Client: What is the target, and how does the starting design sit on it?

Consultant: It is a katanin p80 subunit C-terminal domain-containing protein from Brassicaceae, and the binder is a minibinder of 94 residues.

Target sequence: MEKMADNAVTADVLVIITERNEILTLDTCTSLLPILTGLIEIDMDQHLSVSLDLLLKLVRMYGSPIYSTLSAPASVGVDIQAKQMLRYSRCFVELEKAKACLPSLSRGGLVAKTVLELNLAFQEVS

Starting design: KKREKEEKKEKALRQFRQLIRQLLEIQIDEYLDIRDDAKKELKKIKKNEKLSPRDKRILRKRTEKILEDAEEALQNFIRGIRLLASQAEKLLTA

Predicted structure:
Amino acid sequence: MEKMADNAVTADVLVIITERNEILTLDTCTSLLPILTGLIEIDMDQHLSVSLDLLLKLVRMYGSPIYSTLSAPASVGVDIQAKQMLRYSRCFVELEKAKACLPSLSRGGLVAKTVLELNLAFQEVS
Amino acid sequence: KKREKEEKKEKALRQFRQLIRQLLEIQIDEYLDIRDDAKKELKKIKKNEKLSPRDKRILRKRTEKILEDAEEALQNFIRGIRLLASQAEKLLTA
Repeated sequence: MEKMADNAVTADVLVIITERNEILTLDTCTSLLPILTGLIEIDMDQHLSVSLDLLLKLVRMYGSPIYSTLSAPASVGVDIQAKQMLRYSRCFVELEKAKACLPSLSRGGLVAKTVLELNLAFQEVS
Repeated sequence: KKREKEEKKEKALRQFRQLIRQLLEIQIDEYLDIRDDAKKELKKIKKNEKLSPRDKRILRKRTEKILEDAEEALQNFIRGIRLLASQAEKLLTA
């Protein structure tokens, strides 16, 4: 199937690109997360474990900065601060969409372990 | 079989290049937006007579930190792209 071949290639490309932490910025994570969410929603054994491992990496890198920034009190100097909050909010929305995919996964073994780690990681940053 | 393997390799390289280009455009655009916003914010801070000198210093440092982080993020991203691009064919076709 064309989508299955595209998804497997996409997963391979995504894994390779995201191996460089320099590539994983707040803004690129916002663009990468919808791709990752799509891979998780497809729920194919072939790339599910890799997709969940990538999500866990992003949560561990950006979860705390996102939650702490969005929880911070308002401050003086509003225009640039408001735009920074918007950048974090955009990433937060995409991260929450990926999180929402986790309860529907019904797998054992390594996938179940990674989902547990993801749930704990999300709890730690919330 | 040989044709199918070559088509998969070519598709992977195209997707890699397309995604890299998209991510680079995102990082450059965000940096330029932050740079322009920081310039505007620094002018507003300097002209705001309701701010104490201490508050002006705090807000100026905060604004400069935001710009500095954006510059570092772009520089690091470009370095990561260069390293990754030099190995892209090997990594995707091995």

Every structure and binding effect described here is computed, not measured. The binder's first helix runs from the target's Asp6 and Val9, past Ile17 and Leu32, to Ile80 and Arg87. Its second helix lies against the target's Ile16, Arg20, Ile23 and Gln84. Each variant is compared with the template, meaning the best design so far.

Client: What do T63V, F77K and L83F do together?

Consultant: Predicted affinity decreases sharply, and no reliable pose emerges. All three sit in the binder's second helix, where Thr63 grazes target Ile80, Phe77 rests on target Ile23 and Thr28, and Leu83 meets target Arg20. A charged lysine may suit the Ile23 surface poorly, but the changes cannot be separated.

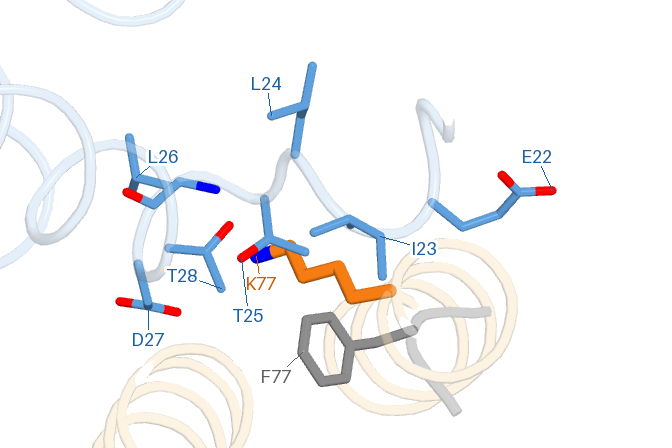
F77K overlaid on the template's pose near target Ile23 and Thr28, with the old side chain gray, the new one orange and target residues blue. The close-ups each come from a single predicted structure, whose polar contacts are dashed; the text follows the consensus of the predictions, so the two can differ.

Client: And I20T, L51I and F77W?

Consultant: Again predicted affinity decreases steeply, with no dependable placement. The binder's Ile20, in the first helix, and Leu51, in the loop, have no lasting target contact. That casts suspicion on the bulkier ring at 77, though the other changes could disturb the binder's own fold.

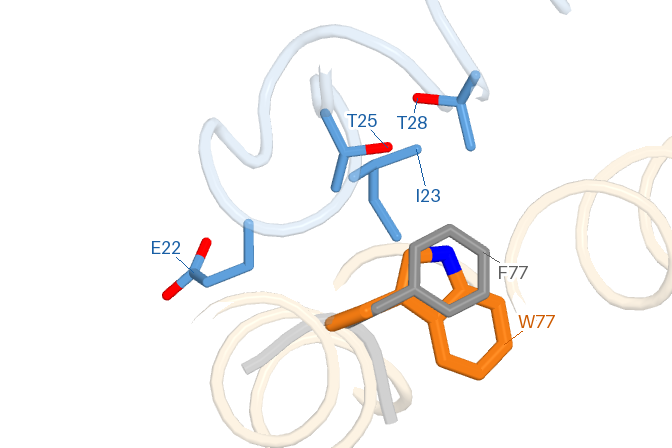
F77W overlaid on the template's pose beside target Ile23 and Thr28.

Client: How about K11R with E41Y, both in the first helix?

Consultant: Predicted affinity decreases, and the binder sits differently. In the template, its Lys11 forms a salt bridge with target Asp6, while its Glu41 lies against target Ile80, near the like-charged Asp79. Neither replacement holds a contact, so removing that apparent repulsion brings no net benefit here.

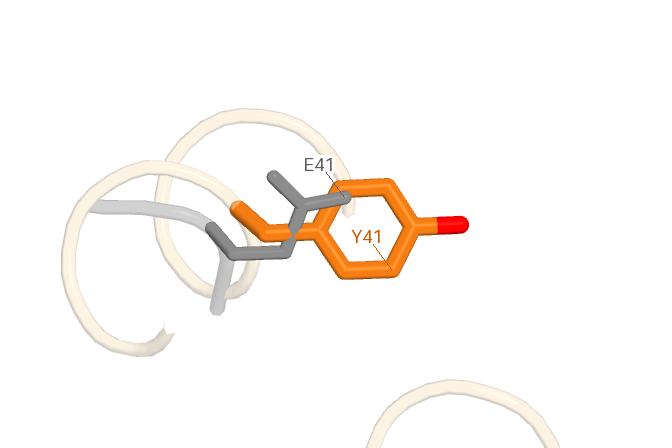
E41Y with the template binder overlaid on the variant's pose, and no target residue near enough to draw.

Client: What if E41Y is paired with I81A?

Consultant: The decrease in predicted affinity is large, and the pose is uncertain. Besides replacing Glu41, this shortens the second helix's Ile81, which covers target Ile23. Alanine would plausibly leave that hydrophobic contact unfilled.

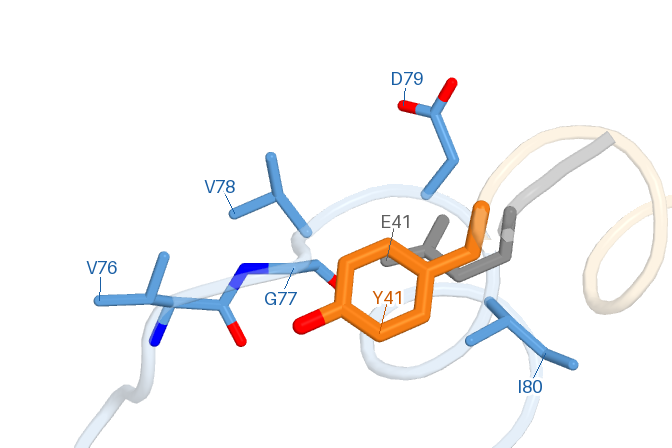
E41Y overlaid on the template's pose near target Val78, Asp79 and Ile80.

Client: What about N76L and L92V?

Consultant: Predicted affinity decreases greatly, leaving no trustworthy pose. In the binder's second helix, Asn76 lies against target Glu22 and Leu92 against target Ile16. Leucine is a poor partner for a carboxylate, and valine is shorter and less favorable in helices, so either could contribute.

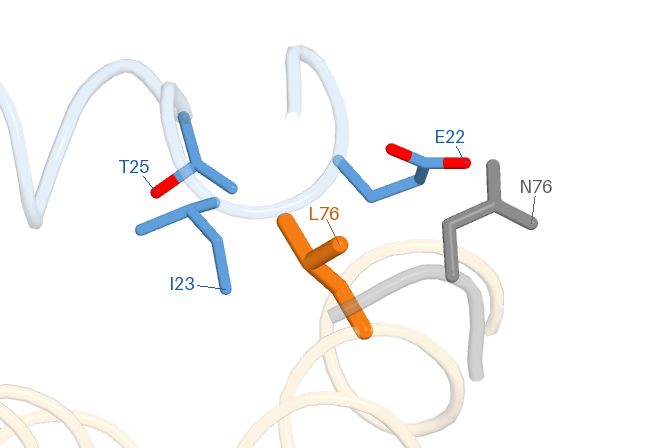
N76L overlaid on the template's pose beside target Glu22, Ile23 and Thr25.

Client: Then L23I, F77V and L84R?

Consultant: A sharp decrease in predicted affinity follows, without a settled pose. The binder's Leu23, in the first helix, and Phe77 both touch target Thr28, and its Leu84, in the second, meets target Ile16 and Arg20. Reshaping the first two may spoil their fit, while the new arginine could repel Arg20.

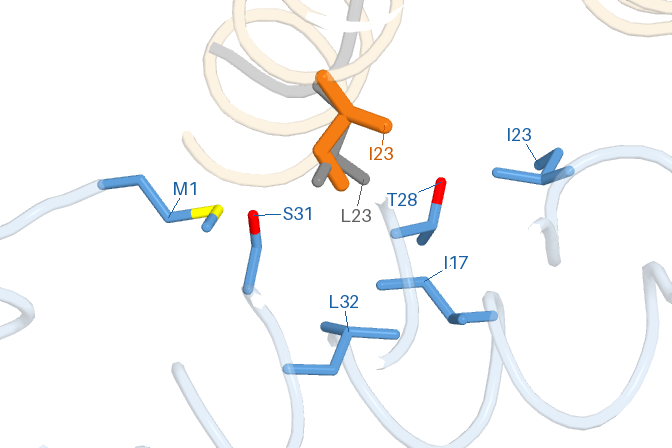
L23I with target Ile17, Ile23, Thr28, Ser31 and Leu32.

Client: How do Q15I, E41K and R62Q fare?

Consultant: Predicted affinity decreases substantially, and the binder moves to another pose. In the template, first-helix Gln15 touches target Val9 and hydrogen-bonds to Thr10, while second-helix Arg62 brushes target Gln81. Lysine at 41 might be expected to pair with target Asp79, but none of the new residues keeps a contact.

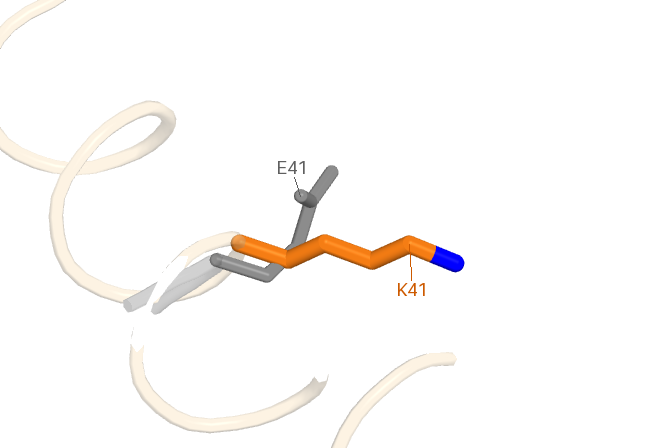
E41K with the template binder overlaid on the variant's pose, and no target residue near enough to draw.

Client: And Q15I with L24T?

Consultant: Predicted affinity increases, and this becomes the template. The binder's Ile15 gives up the hydrogen bond to target Thr10 but covers both Val9 and Val13, a sensible hydrophobic match. Binder Gln22 also gains a hydrogen bond to target Ser31. Position 24, in the same helix, makes no steady contact before or after. Ile15 is thus the likelier contributor, though it is not isolated and does not rescue the previous variant.

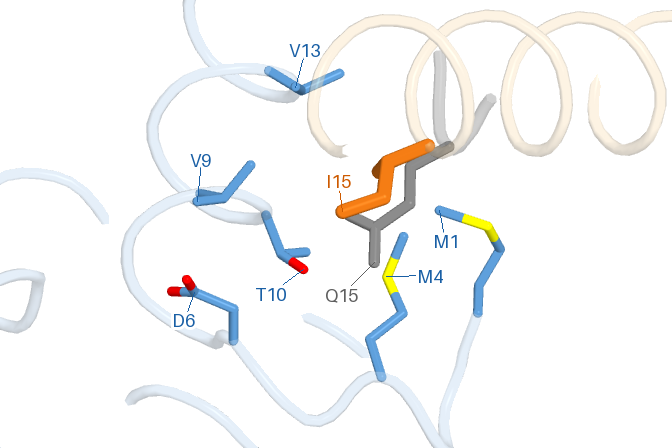
Q15I beside target Val9, Thr10 and Val13.

Client: What happens with K11R and L84A?

Consultant: Predicted affinity is essentially unchanged. The binder's Arg11 keeps the salt bridge to target Asp6. Its Ala84 only skims target Arg20 and Ile23, where leucine covers both plus Ile17. Binder Phe77 gains contact with target Thr25, and the Gln22 hydrogen bond disappears. Some lost bulk at 84 seems tolerable.

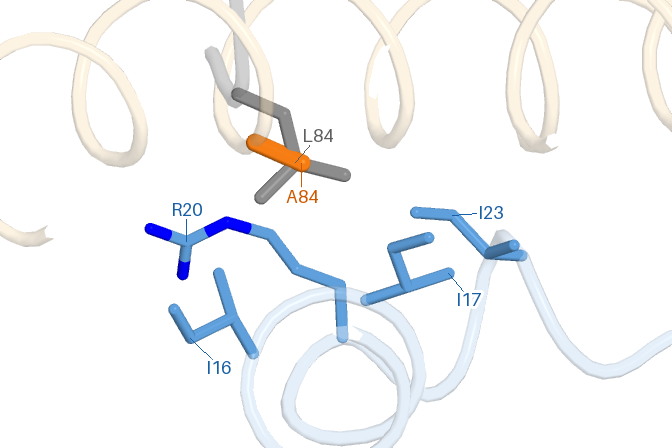
L84A near target Ile16, Ile17, Arg20 and Ile23.

Client: What about L59M and F77M?

Consultant: Here predicted affinity decreases heavily, and no convincing pose remains. The second helix's Leu59 rests on target Val78, and Phe77 on target Ile23 and Thr28. Both replacements are hydrophobic, so shape may matter: flexible methionine lacks phenylalanine's flat face.

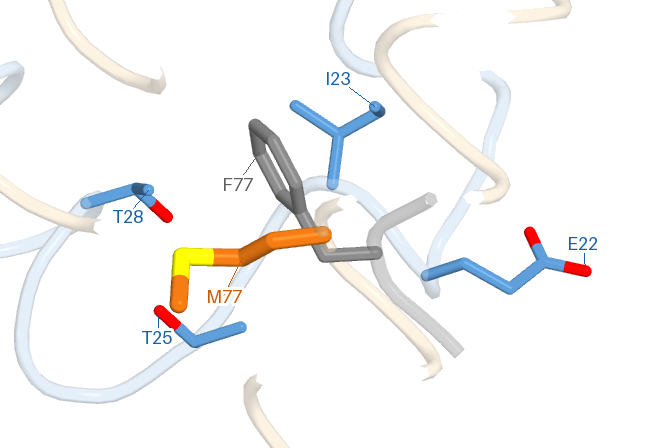
F77M overlaid on the template's pose beside target Ile23, Thr25 and Thr28.

Client: And I15V with K44R?

Consultant: Predicted affinity holds steady. The binder's Val15 still covers target Val9 and Val13, and its Arg44, late in the first helix, retains the salt bridge to target Asp79. Each preserves the original chemistry. Binder Lys11 loses its salt bridge, Gln22 its hydrogen bond and Leu59 its contact, without evident net cost.

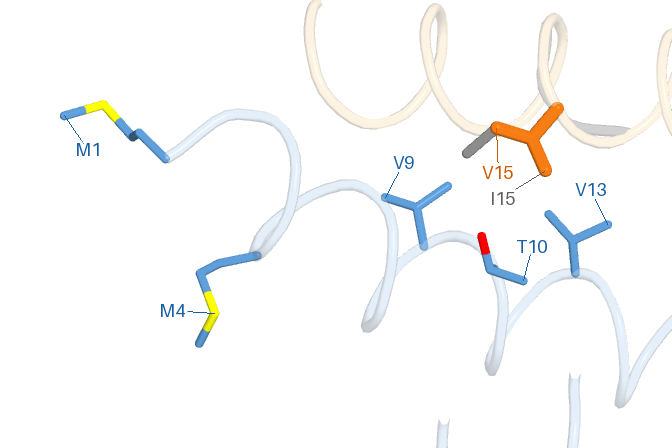
I15V beside target Val9, Thr10 and Val13.

Client: Do I34L and I66L matter?

Consultant: They leave predicted affinity about level. In the binder's first helix, residue 34 switches from target Arg87 to Ile80, while in the second, Leu66 keeps isoleucine's contacts with target Ile80 and Gln84. Binder Glu30 loses its salt bridge to target Arg87, and the Gln22 bond goes too, suggesting neither is essential.

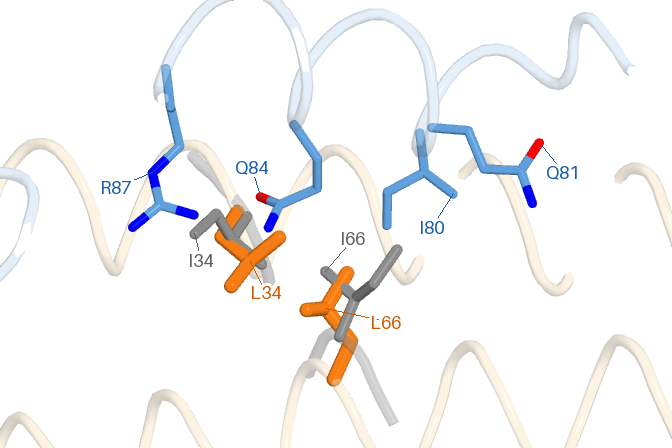
I66L and I34L with target Ile80, Gln81, Gln84 and Arg87.

Client: How about E41Y with F77L?

Consultant: Predicted affinity decreases markedly. The binder's Tyr41 only grazes target Gly77, whereas glutamate lies against Val78 and Ile80. Its Leu77 leaves target Ile23 and Thr28, just brushing Thr25 and Asp27. Binder Phe16, Leu19 and Ile20 all lose target Ile17, and new contacts with target Thr10, Asp27 and Leu32 apparently fail to compensate.

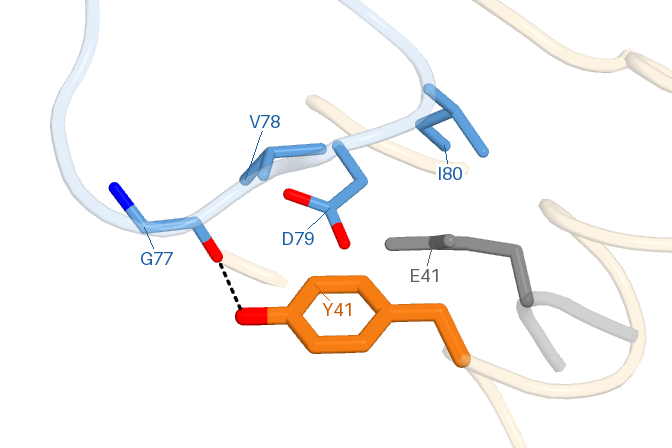
E41Y near target Gly77, Val78, Asp79 and Ile80.

Client: What of I26V, I66F and L91I?

Consultant: There is no appreciable change in predicted affinity. First-helix Val26 stays against target Asp27. The binder's Phe66 adds target Gln81 to Ile80 and Gln84, suggesting room for a ring. Near the binder's end, Ile91 loosens its contact with target Ile16, and the Gln22 bond is lost. Small gains and losses may cancel.

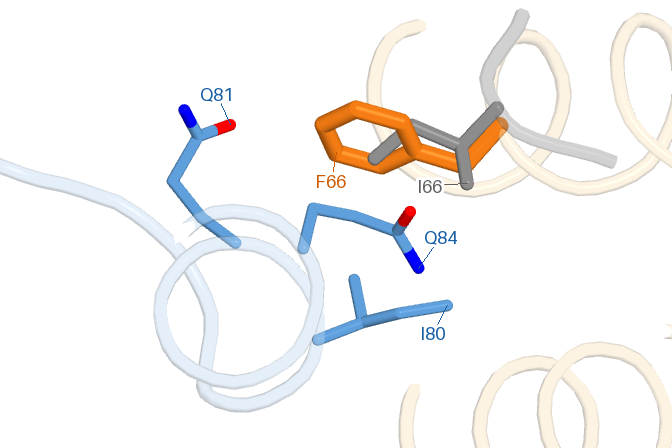
I66F with target Ile80, Gln81 and Gln84.

Client: And A12M, L23N and R62T?

Consultant: Predicted affinity stays about the same, but in a different pose. In the template, first-helix Ala12 skims target Val9 and Val13, Leu23 covers target Thr28 and Leu32, and Arg62 brushes target Val76 and Gln81. None of the replacements keeps a contact. These contacts don't explain the result, which says little about asparagine in the original pose.

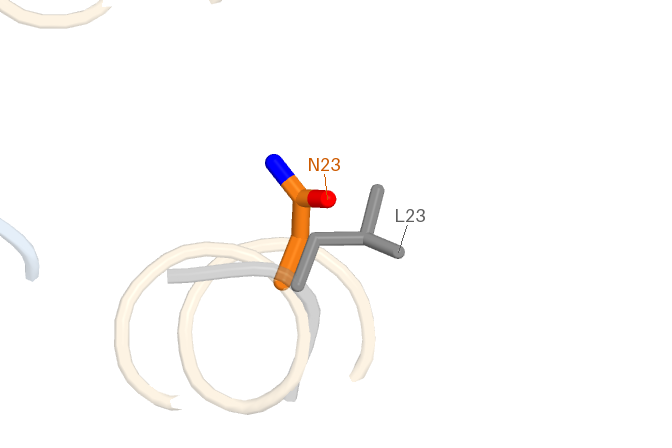
L23N with the template binder overlaid on the variant's pose, and no target residue near enough to draw.

Client: What do K11H, L59T and F77M give?

Consultant: They give a large decrease in predicted affinity and no credible pose. Mostly neutral histidine is a weaker partner than lysine for target Asp6, and threonine offers target Val78 less hydrophobic surface. The binder also loses its Phe77 ring again, so the cause remains shared or uncertain.

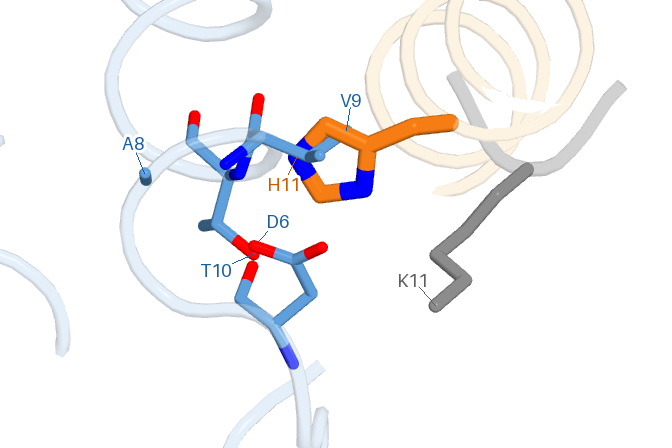
K11H overlaid on the template's pose near target Asp6, Val9 and Thr10.

Client: What about I26T, E30A and L83E?

Consultant: Predicted affinity increases, making this the new template. The binder's Thr26 stays against target Asp27 and hydrogen-bonds to Ser31, which binder Gln22 releases. Its Ala30 forfeits salt bridges to target Arg87 and Arg90 but removes a negative charge beside Asp27. Its Glu83 keeps leucine's contact with target Arg20 and adds a salt bridge. Better polar matching is a reasonable inference, with no single change isolated.

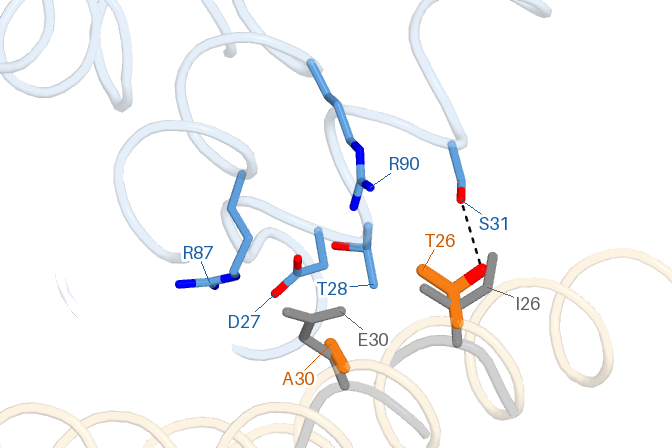
E30A and I26T with target Asp27, Ser31, Arg87 and Arg90.

Client: And L59E, F77W and Q87D?

Consultant: With these, predicted affinity decreases. Second-helix Asp87 turns a faint contact with target Arg20 into a salt bridge, but binder Leu84 loses that arginine. The binder's Trp77 keeps target Ile23 and loses Thr28, while its Glu59, like the leucine, hardly reaches target Val78. The lost packing may outweigh the new charge pair.

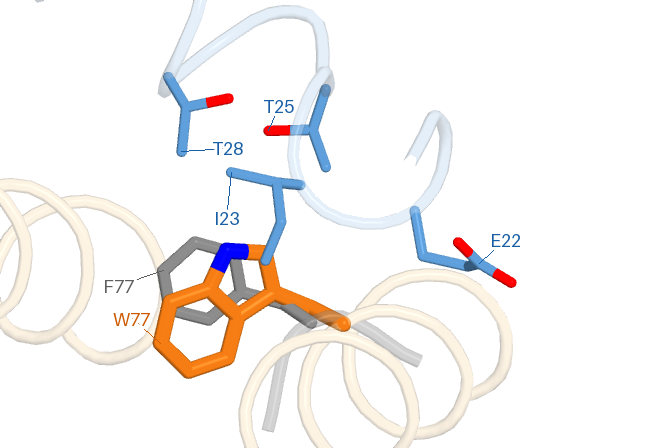
F77W beside target Glu22, Ile23, Thr25 and Thr28.

Client: How do L19I and Q87K compare?

Consultant: Predicted affinity is much as before. First-helix Ile19 covers target Leu14 and Ile17 just as leucine does. The binder's Lys87 grazes target Glu19 instead of Arg20, and its Leu84 gains target Ile16. The hydrophobic fit seems preserved, and the template stays.

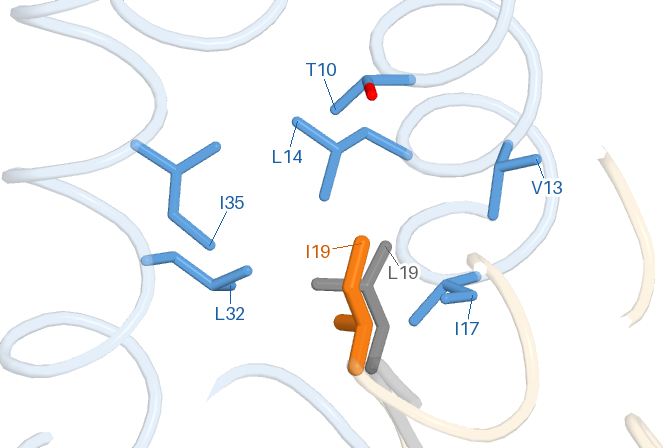
L19I with target Val13, Leu14, Ile17 and Leu32.

Client: Which design comes out best overall?

Consultant: The one carrying Q15I, L24T, I26T, E30A and L83E. Its predicted affinity exceeds the starting design's, and its interface is modelled with confidence.

Final design: KKREKEEKKEKALRIFRQLIRQLTETQIDAYLDIRDDAKKELKKIKKNEKLSPRDKRILRKRTEKILEDAEEALQNFIRGIRELASQAEKLLTA

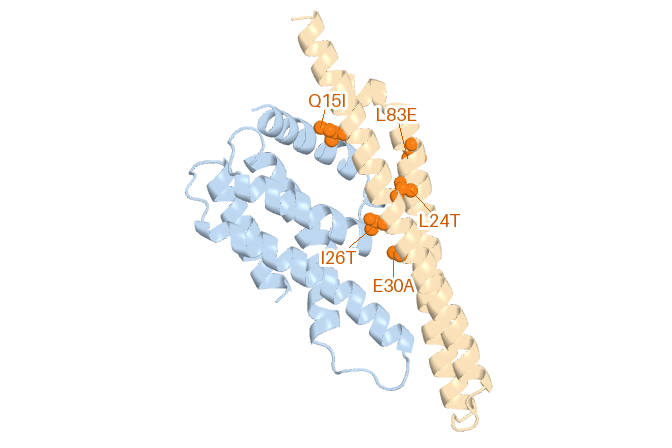
The final complex, with the target pale blue, the binder pale orange and side chains that differ from the start as orange spheres.

Client: So what does this target want from a binder?

Consultant: The predictions favor a hydrophobic center. The binder's Phe16, Leu19, Ile20 and Leu23 cover the target's Val13, Leu14, Ile17 and Leu32, with isoleucine or valine at 15 over Val9 and Val13. Binder Phe77, Ile81 and Leu84 surround target Ile23, and position 66 accepts several hydrophobic shapes against target Ile80.

Around that center, they favor matched polar groups on the binder: a positive charge at 11 for target Asp6 and at 44 for Asp79, aspartate at 37 for Lys83, threonine at 26 for Ser31, glutamate at 83 for Arg20, and a small neutral residue at 30 beside Asp27.

They argue against replacing binder Phe77 or Glu41, since every variant that does so decreases predicted affinity, although always alongside other changes. They also caution against trading away packing for an extra salt bridge.